Researcher: The target is endoribonuclease YbeY from an Acidobacteriota bacterium, and the binder is a 94-residue minibinder.
Target sequence: MTRTVDLLWDVEEEQPEHLLSTVFLEALESELNLVDWEVAVRVVSDEEMRRINKSFRSIDRITDVLSFPAALYNSAVCERRHLGDLLICWAQTLRQADKIGQAAAVEFRFLFLHGLLHLLGYDHENDRGEMMKVQAEIKKKLKRFFM
Starting binder sequence: MSEVKKKLIELLEEYYKTENKEEVVKKVEEYKKEIGKELPILSHLSAKILLAMLGKAYKDAPIGPEVAVDILEELNKGGNEKISEALKKLVKSS

Co-folded model of the target and the binder:
């Protein structure tokens, strides 16, 4: 079973330990039946996220996570194990965590899960709650990483 | 045409020809700082996604690599609507 999660910390704040631990990723891939997969994660600032969100979605606003699924580009020459890229805004993660009384690492793992489901083709805006149901089931089964 | 755009075309063409795709991915990653100087929004993406976007543009509009680079410029400037308009001019609807 081969997995690569490249995390690029591209903000001024110090990267916390254990955001995406091997134990967490192993548990997650088991629940999602993932084999031989890769994701690139880049952690960005408010300003960078706002610019990227404006460029790709025409929304001049900060958001918490953007997903770039490789499947949308349908490239036969792209390495098929690469599911896509996730961009996660660290400052927004901190604000959301504080608002609900969660540790920042817990919120970060939730945003990663949410983004990963999008990379796998889930789309909560156009389904009948399937993405949210899968997400809730994973959070329940893996609650030690989401509490 | 700028040096960044010329280099991206060379790398895309190499990507299609080579059996060693990872070598080209590595070259794109190494070139990311230069890409960022001209196309800052696109430099946030991994080399694999950047090559996939280029490859889709190149495939969907087989007029030439210049068109693929023009599509990347539109992505960098912003707005999916601009990307859709550019693609409609260069490919038949499926």
């Amino acid at each position: 079973m081969t997995r690569t999660v490249d995390l690029l910390w591209d903000v001024e704040e110090e990267q916390p330990e254990h955001l995406l631990s091997t134990v967490f990723l192993e548990a997650l891939e088991s629940e999602l039946n993932l084999v031989d997969w890769e994701v690139a994660v880049r952690v960005v600032s408010d300003e960078e996220m706002r610019r990227i969100n404006k460029s790709f979605r025409s929304i001049d606003r900060i958001t918490d996570v953007l997903s770039f699924p490789a499947a949308l580009y349908n490239s036969a020459v792209c390495e098929r194990r690469h599911l896509g890229d996730l961009l996660i805004c660290w400052a927004q993660t901190l604000r959301q965590a504080d608002k609900i009384g969660q540790a920042a690492a817990v919120e970060f793992r939730f945003l990663f899960l949410h983004g990963l489901l999008h990379l796998l083709g889930y789309d909560h805006e156009n389904d009948r709650g399937e993405m949210m149901k899968v997400q809730a089931e994973i959070k329940k089964k893996l609650k030690r990483f989401f509490m | 045409m700028s040096e960044v755009k010329k280099k991206l075309i060379e790398l895309l063409e190499e990507y299609y020809k080579t059996e060693n795709k990872e070598e080209v991915v590595k070259k794109v990653e190494e070139y990311k700082k230069e890409i960022g100087k001209e196309l800052p929004i696109l430099s946030h993406l991994s080399a694999k996604i950047l090559l996939a976007m280029l490859g889709k543009a190149y495939k969907d509009a087989p007029i030439g690599p210049e068109v693929a680079v023009d599509i990347l410029e539109e992505l960098n400037k912003g707005g999916n609507e601009k990307i859709s308009e550019a693609l409609k001019k260069l490919v038949k609807s499926s």
The structures and the binding outcomes we discuss are all computed, and no experiment stands behind them.
First mutant: M53V, in the binder's helix 4. Does it help, hurt, or make no difference?

Modeller: It hurts, by prediction. In the starting design, Met53 packs against the target's Phe56, Phe68 and Tyr73. Val53 keeps only Tyr73. The likely reason is length: valine is too short to fill the space between those aromatic rings. The starting design remains the best design so far.

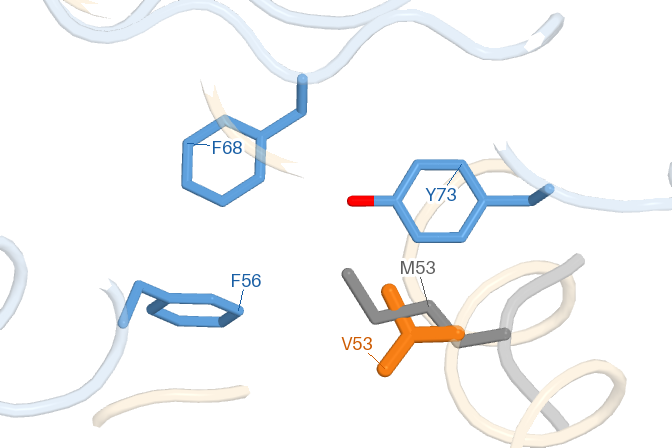
Close-up of M53V, with the old side chain in gray, the new one in orange and the target's Phe56, Phe68 and Tyr73 in blue. Dashes in these pictures mark polar contacts in a single prediction; the description keeps to bonds found in a majority of the models.

Researcher: Same position, smaller side chain: M53A. Is binding to the target preserved?

Modeller: No, the prediction is a large reduction. Ala53 also touches only Tyr73, and the binder's Ile41 loses its packing on the target's Phe56. Alanine offers even less surface than valine, which probably leaves the aromatic patch poorly covered. Met53 stays.

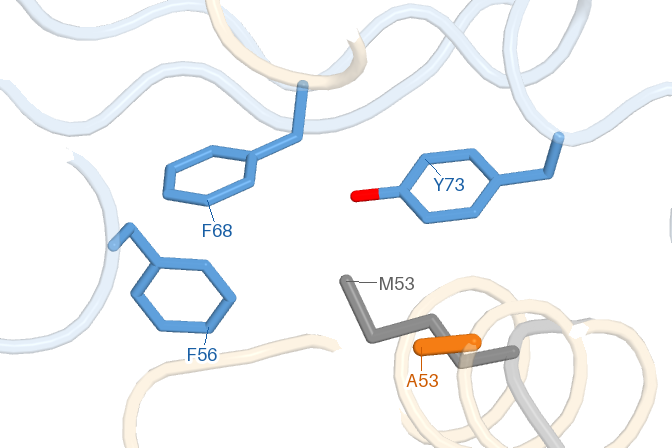
Close-up of M53A beside the target's Phe56, Phe68 and Tyr73.

Researcher: Next is S46K, in the loop just before helix 4. Is predicted binding increased, decreased or unchanged?

Modeller: Decreased, and by a lot. Ser46 hydrogen-bonds to the target's Asp85 through both its backbone and its side chain. With Lys46, the model no longer settles on a reliable placement, so there are no new contacts to read. A lysine should be attracted to an aspartate, so charge doesn't explain the drop. Its bulk might, in a spot that holds a small serine. The replacement is dropped.

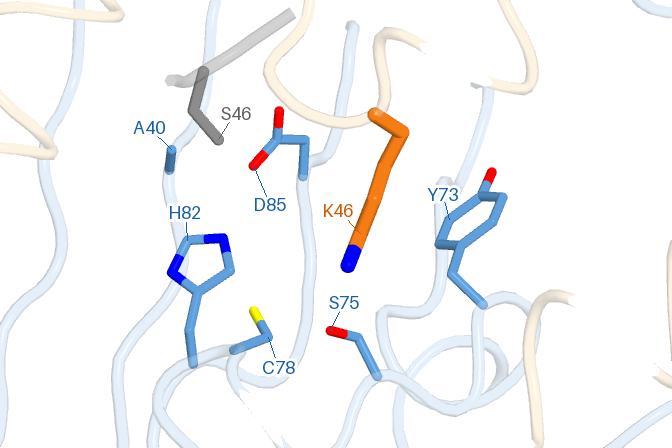
Close-up of S46K, with the mutant laid onto the earlier design's pose and target residues including His82 and Asp85 drawn.

Researcher: Back to position 53, this time with a large aromatic: M53W. Helps, hurts, or neutral?

Modeller: It's expected to hurt. Trp53 still packs on the target's Phe56 and Phe68, and its side chain adds a hydrogen bond to the backbone of Pro69. It loses Tyr73, though, and so does the binder's Ile49. Tyr15 also gives up its hydrogen bond to the backbone of the target's Val77. Tryptophan may simply be too big here, gaining contacts of its own while disturbing its neighbours'. Met53 is kept.

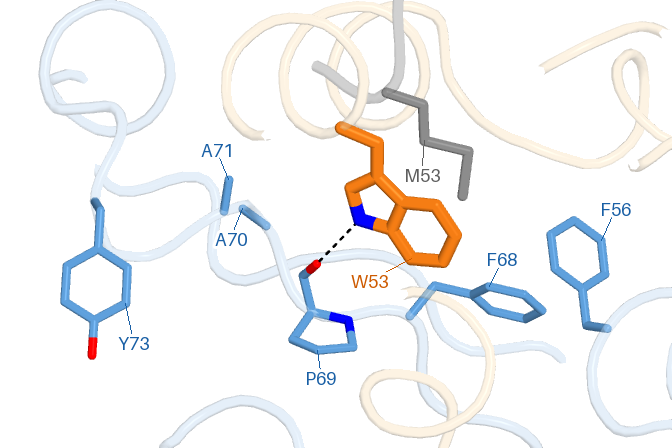
Close-up of M53W near the target's Phe56, Phe68, Pro69 and Tyr73.

Researcher: K48A removes a charged side chain at the start of helix 4. Is binding preserved?

Modeller: No, it's predicted to be greatly reduced. Lys48 forms salt bridges with the target's Glu38 and Glu79 and packs on His82, although the target's Arg81, another positive charge, is close by. The Ala48 mutant has no dependable modelled pose. Alanine can't pair with the two glutamates, which probably accounts for much of the loss. Lys48 stays in the best design so far.

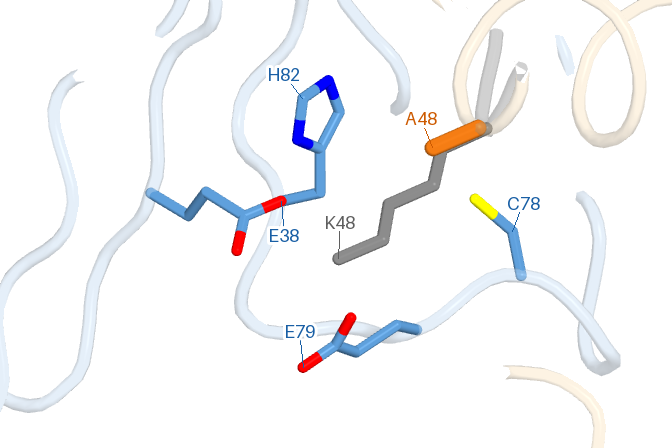
Close-up of K48A, with the mutant laid onto the earlier design's pose and the target's Glu38, Cys78, Glu79 and His82 drawn.

Researcher: And H44I, at the end of helix 3: increased, decreased or unchanged?

Modeller: Decreased, again by a wide margin in the predictions. His44 packs on the target's Glu48 and Ile52. The Ile44 mutant isn't placed with any confidence, so its contacts can't be compared. Isoleucine could suit Ile52, but it is a poor partner for a charged glutamate, which may be the problem. His44 is retained.

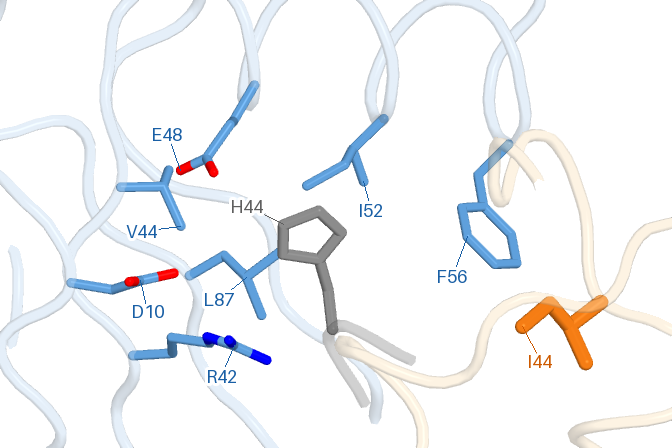
Close-up of H44I, with the mutant laid onto the earlier design's pose and target residues including Arg42, Glu48, Ile52 and Leu87 drawn.

Researcher: I49T puts a smaller, polar residue in helix 4. Helps, hurts, or neutral?

Modeller: It helps, with a large predicted gain. Ile49 packs on the target's Ala70, Tyr73, His82, Gly84 and Asp85. Thr49 touches fewer residues, Phe68 and Asp85, but its side chain hydrogen-bonds to His82 and to both the side chain and backbone of Asp85. The binder's Ser46 also gains a hydrogen bond to His82, while Tyr15 loses its contacts with Val77. A hydroxyl probably suits this polar corner better than a greasy side chain does. The I49T mutant becomes the best design so far.

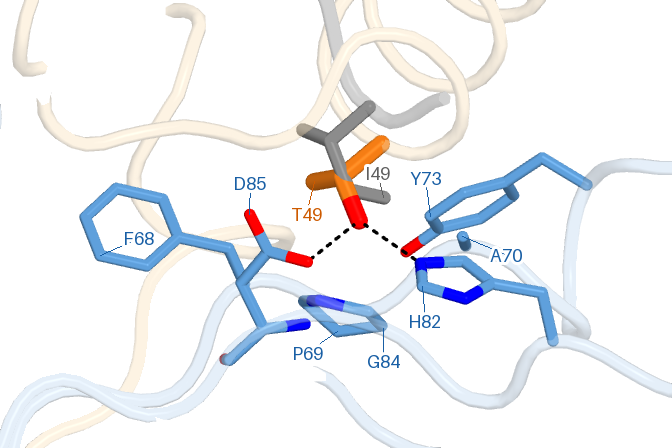
Close-up of I49T, with target residues including Phe68, His82 and Asp85 drawn.

Researcher: On that design, K48P. Is binding preserved?

Modeller: No, it's predicted to be reduced. Lys48 now has a salt bridge with the target's Glu38 and packs on His82. Pro48 keeps the His82 contact but not the salt bridge, and the binder's Ile41 loses Ile52 and Ser55. The missing positive charge is the likeliest cause, as it could be for alanine. Lys48 stays.

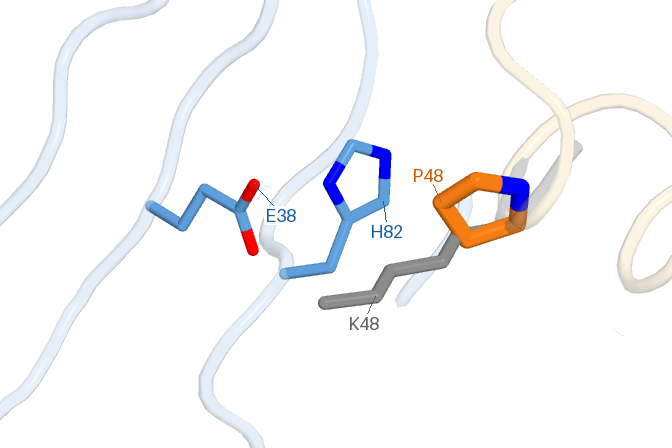
Close-up of K48P near the target's Glu38 and His82.

Researcher: L87Y, in the binder's helix 6: increased, decreased or unchanged?

Modeller: Decreased, by prediction. The binder's Leu87 packs on the target's Phe56, while Tyr87 turns up against Tyr73 instead. Ile41 and Leu42 gain contact with Phe56, but Leu45 loses it and Thr49 loses Phe68. The larger ring may shift how the helices sit, though mixed gains and losses don't settle it. Leucine is kept.

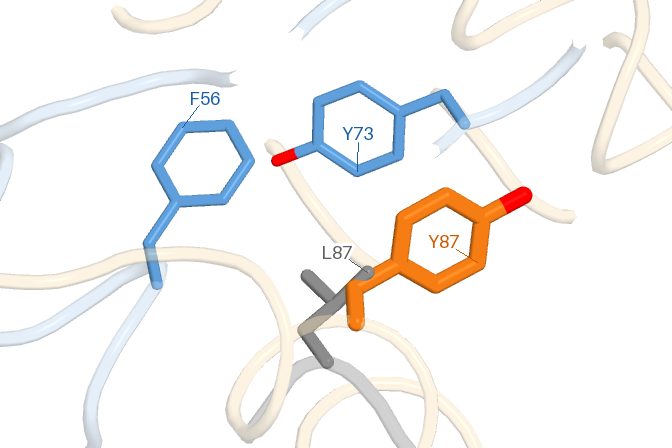
Close-up of L87Y with the target's Phe56 and Tyr73.

Researcher: I41V is a small trim in helix 3. Helps, hurts, or neutral?

Modeller: It hurts, according to the model. Ile41 packs on the target's Arg51, Ile52 and Ser55, and Val41 holds only Arg51. Losing one carbon probably costs reach across that helix. The best design so far is unchanged.

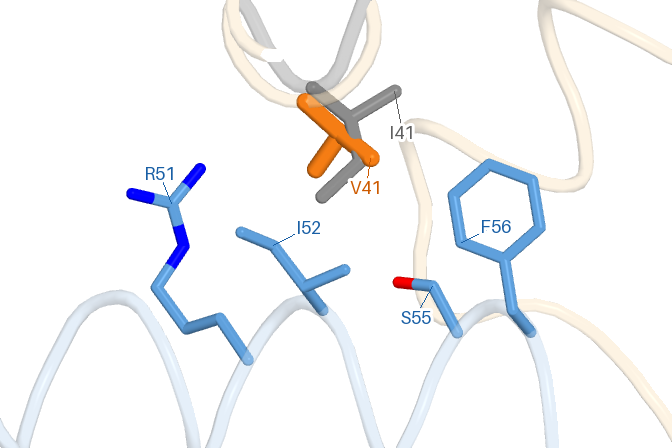
Close-up of I41V beside the target's Arg51, Ile52, Ser55 and Phe56.

Researcher: N80F places an aromatic in a binder loop. Is binding preserved?

Modeller: No, a large reduction is predicted. Asn80 uses its backbone to hydrogen-bond to the target's Ser58. Phe80 loses that bond and only grazes Ser55 and Ser58. Ser46 also loses its bond to His82, and Thr49 its packing on Phe68. A bulky, greasy ring has little to gain beside two serines, which fits the result. Asn80 stays.

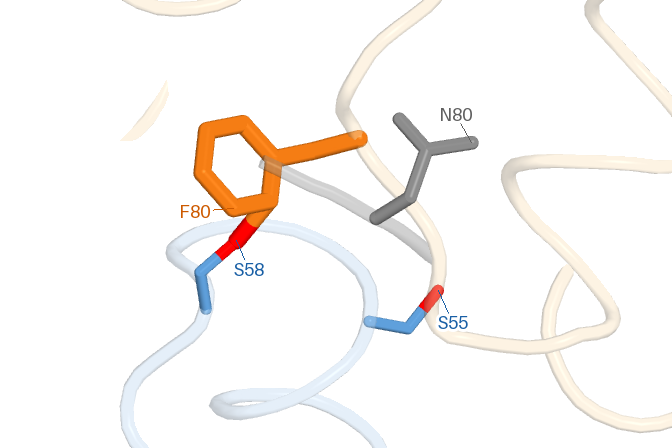
Close-up of N80F with the target's Ser55 and Ser58.

Researcher: L75I, in helix 5, only rearranges the same atoms. Increased, decreased or unchanged?

Modeller: Decreased, in the prediction. Leu75 packs on the target's Phe56, and its backbone hydrogen-bonds to Ser55. Ile75 packs on both residues but loses the hydrogen bond, and Ser46 loses its bond to His82. The different branching of isoleucine may be enough to upset the fit. The replacement isn't carried forward.

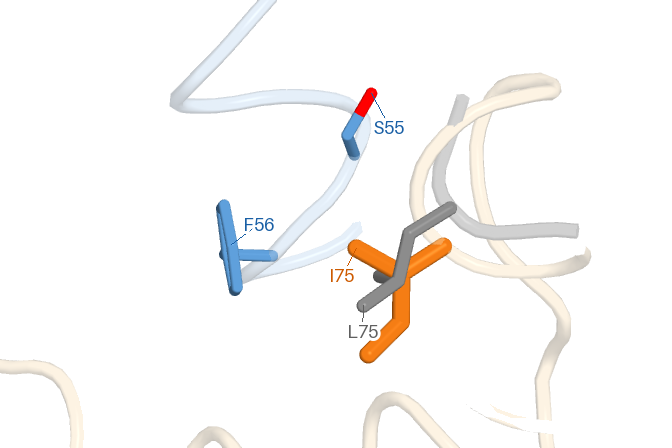
Close-up of L75I with the target's Ser55 and Phe56.

Researcher: T49W revisits position 49 with a big aromatic. Helps, hurts, or neutral?

Modeller: It hurts badly, by prediction. Trp49 packs on more of the target, namely Phe56, Phe68, Ala70 and Asp85, and its side chain bonds to the backbone of Phe68 and Pro69. What disappears is threonine's hydrogen bonding to His82 and Asp85, along with Ser46's bond to His82. Those polar contacts seem to matter more here than added surface. Thr49 stays.

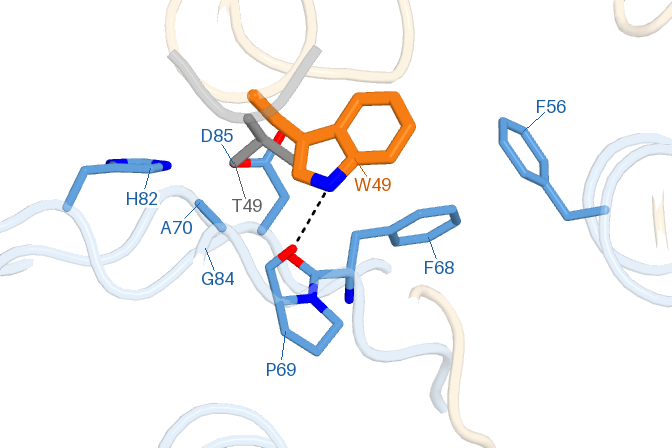
Close-up of T49W, with target residues including Phe68, Pro69, His82 and Asp85 drawn.

Researcher: Y15F takes a hydroxyl off helix 1. Is binding preserved?

Modeller: Yes, preserved and improved, in the prediction. Tyr15 has no steady contact with the target in the best design so far, and Phe15 only brushes Asn74. Elsewhere, Lys48 gains packing on Cys78 and the binder's Leu87 loses Phe56. These contacts don't really explain the gain. Y15F joins I49T in the new best design so far.

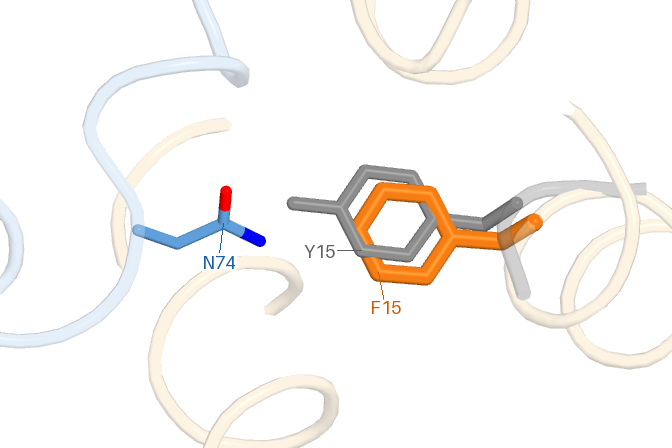
Close-up of Y15F with the target's Asn74.

Researcher: K48P again, now on this design. Increased, decreased or unchanged?

Modeller: Decreased, with a large predicted loss this time. Pro48 keeps all of Lys48's packing, on the target's Val77, Cys78 and His82, but the salt bridge with Glu38 is gone. Since the packing survives, the lost charge is again the best guess. Lys48 is kept.

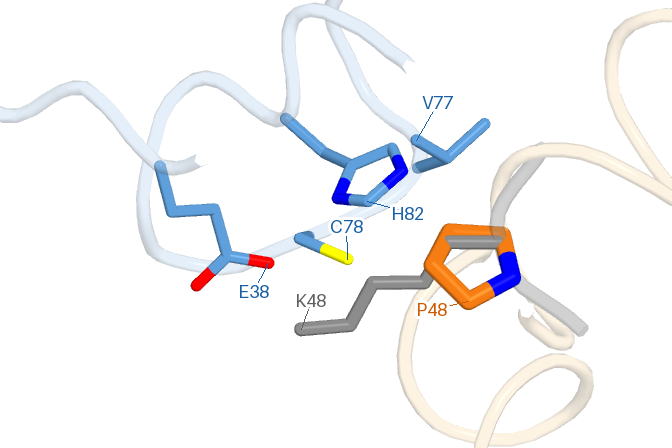
Close-up of K48P on the newer design, with the target's Glu38, Val77, Cys78 and His82.

Researcher: I41V on the same design: helps, hurts, or neutral?

Modeller: It's predicted to hurt. Ile41 now packs on Arg51, Ile52, Ser55 and Phe56 of the target, and Val41 again keeps Arg51 alone. The binder's Leu87 regains Phe56, but that doesn't make up the difference. Shorter reach remains the likely reason, and isoleucine stays.

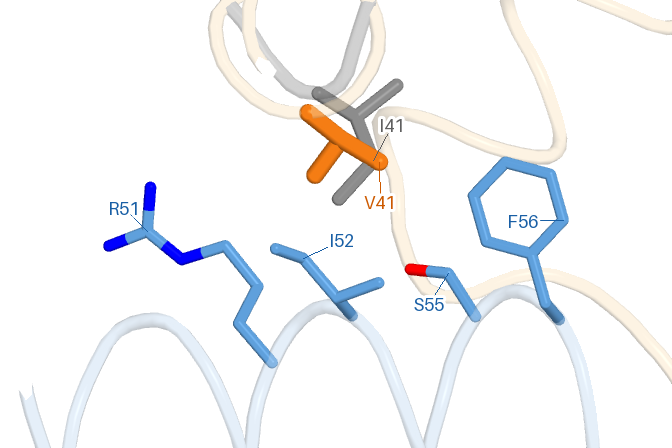
Close-up of I41V on the newer design, with the target's Arg51, Ile52, Ser55 and Phe56.

Researcher: G64P sits in a binder loop. Is binding preserved?

Modeller: No, it's expected to be reduced. Neither Gly64 nor Pro64 has a steady contact with the target, and the shifts elsewhere include gains as well as losses, so the interface doesn't explain the drop. Proline is much stiffer than glycine, so the loop itself may suffer. Gly64 stays.

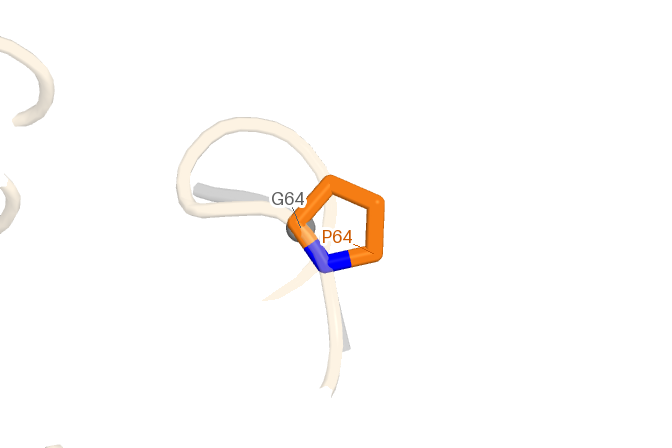
Close-up of G64P, with no target residue close enough to be drawn.

Researcher: Last, L87Y on the current best. Increased, decreased or unchanged?

Modeller: Decreased, and strongly, by prediction. The binder's Leu87 just touches the target's Phe56, and Tyr87 packs on it more fully. Yet His44 loses the target's Leu87, and Leu45 loses Phe56. The bulkier ring may be displacing its neighbours. The replacement is rejected.

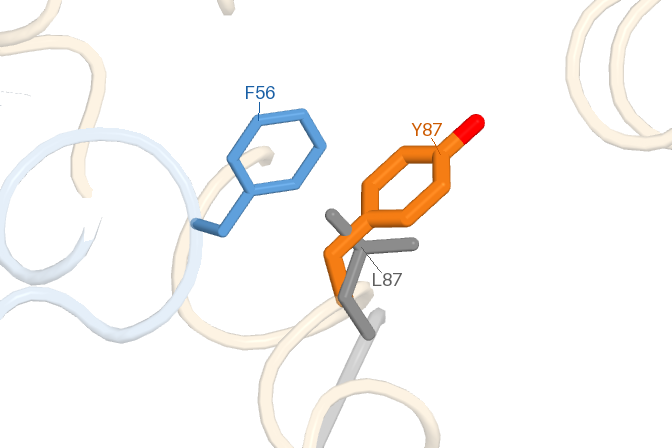
Close-up of L87Y on the newer design, with the target's Phe56.

Researcher: Which design ends up best overall?

Modeller: The starting design with I49T + Y15F, predicted to be far better than the start.
Final binder sequence: MSEVKKKLIELLEEFYKTENKEEVVKKVEEYKKEIGKELPILSHLSAKTLLAMLGKAYKDAPIGPEVAVDILEELNKGGNEKISEALKKLVKSS

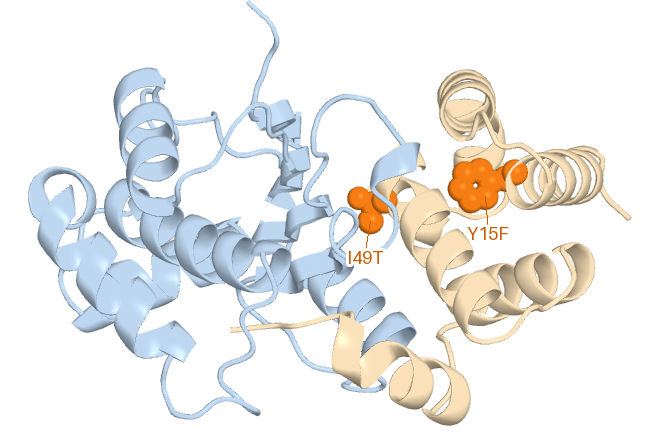
The whole final complex, with the target in pale blue, the binder in pale orange and the side chains that differ from the start as orange spheres.

Researcher: So what does this target want from a binder?

Modeller: The predictions favor a small, hydrogen-bonding side chain at position 49, facing the target's His82 and Asp85. Threonine outranks both isoleucine and tryptophan there. Serine at 46 serves the same polar corner, and lysine does badly in its place.

Next to that corner, position 48 wants a positive charge for Glu38; alanine and proline both lose out. Position 44 favors histidine, near Glu48, over isoleucine.

The greasy part of the interface centres on the target's Phe56 and Phe68. It favors methionine at 53, long enough to reach both without tryptophan's bulk. It also favors isoleucine over valine at 41, leucine over isoleucine at 75, and leucine over tyrosine at 87. Shape seems to count as much as greasiness.

Avoid a bulky aromatic at 80, where the backbone bonds to Ser58, and proline at 64, even though that loop doesn't touch the target. Phenylalanine at 15 is favored over tyrosine, for reasons the contacts leave open. The binder's last few residues also make many modelled contacts, including a salt bridge from Lys92 to Asp123, but no mutant tests them.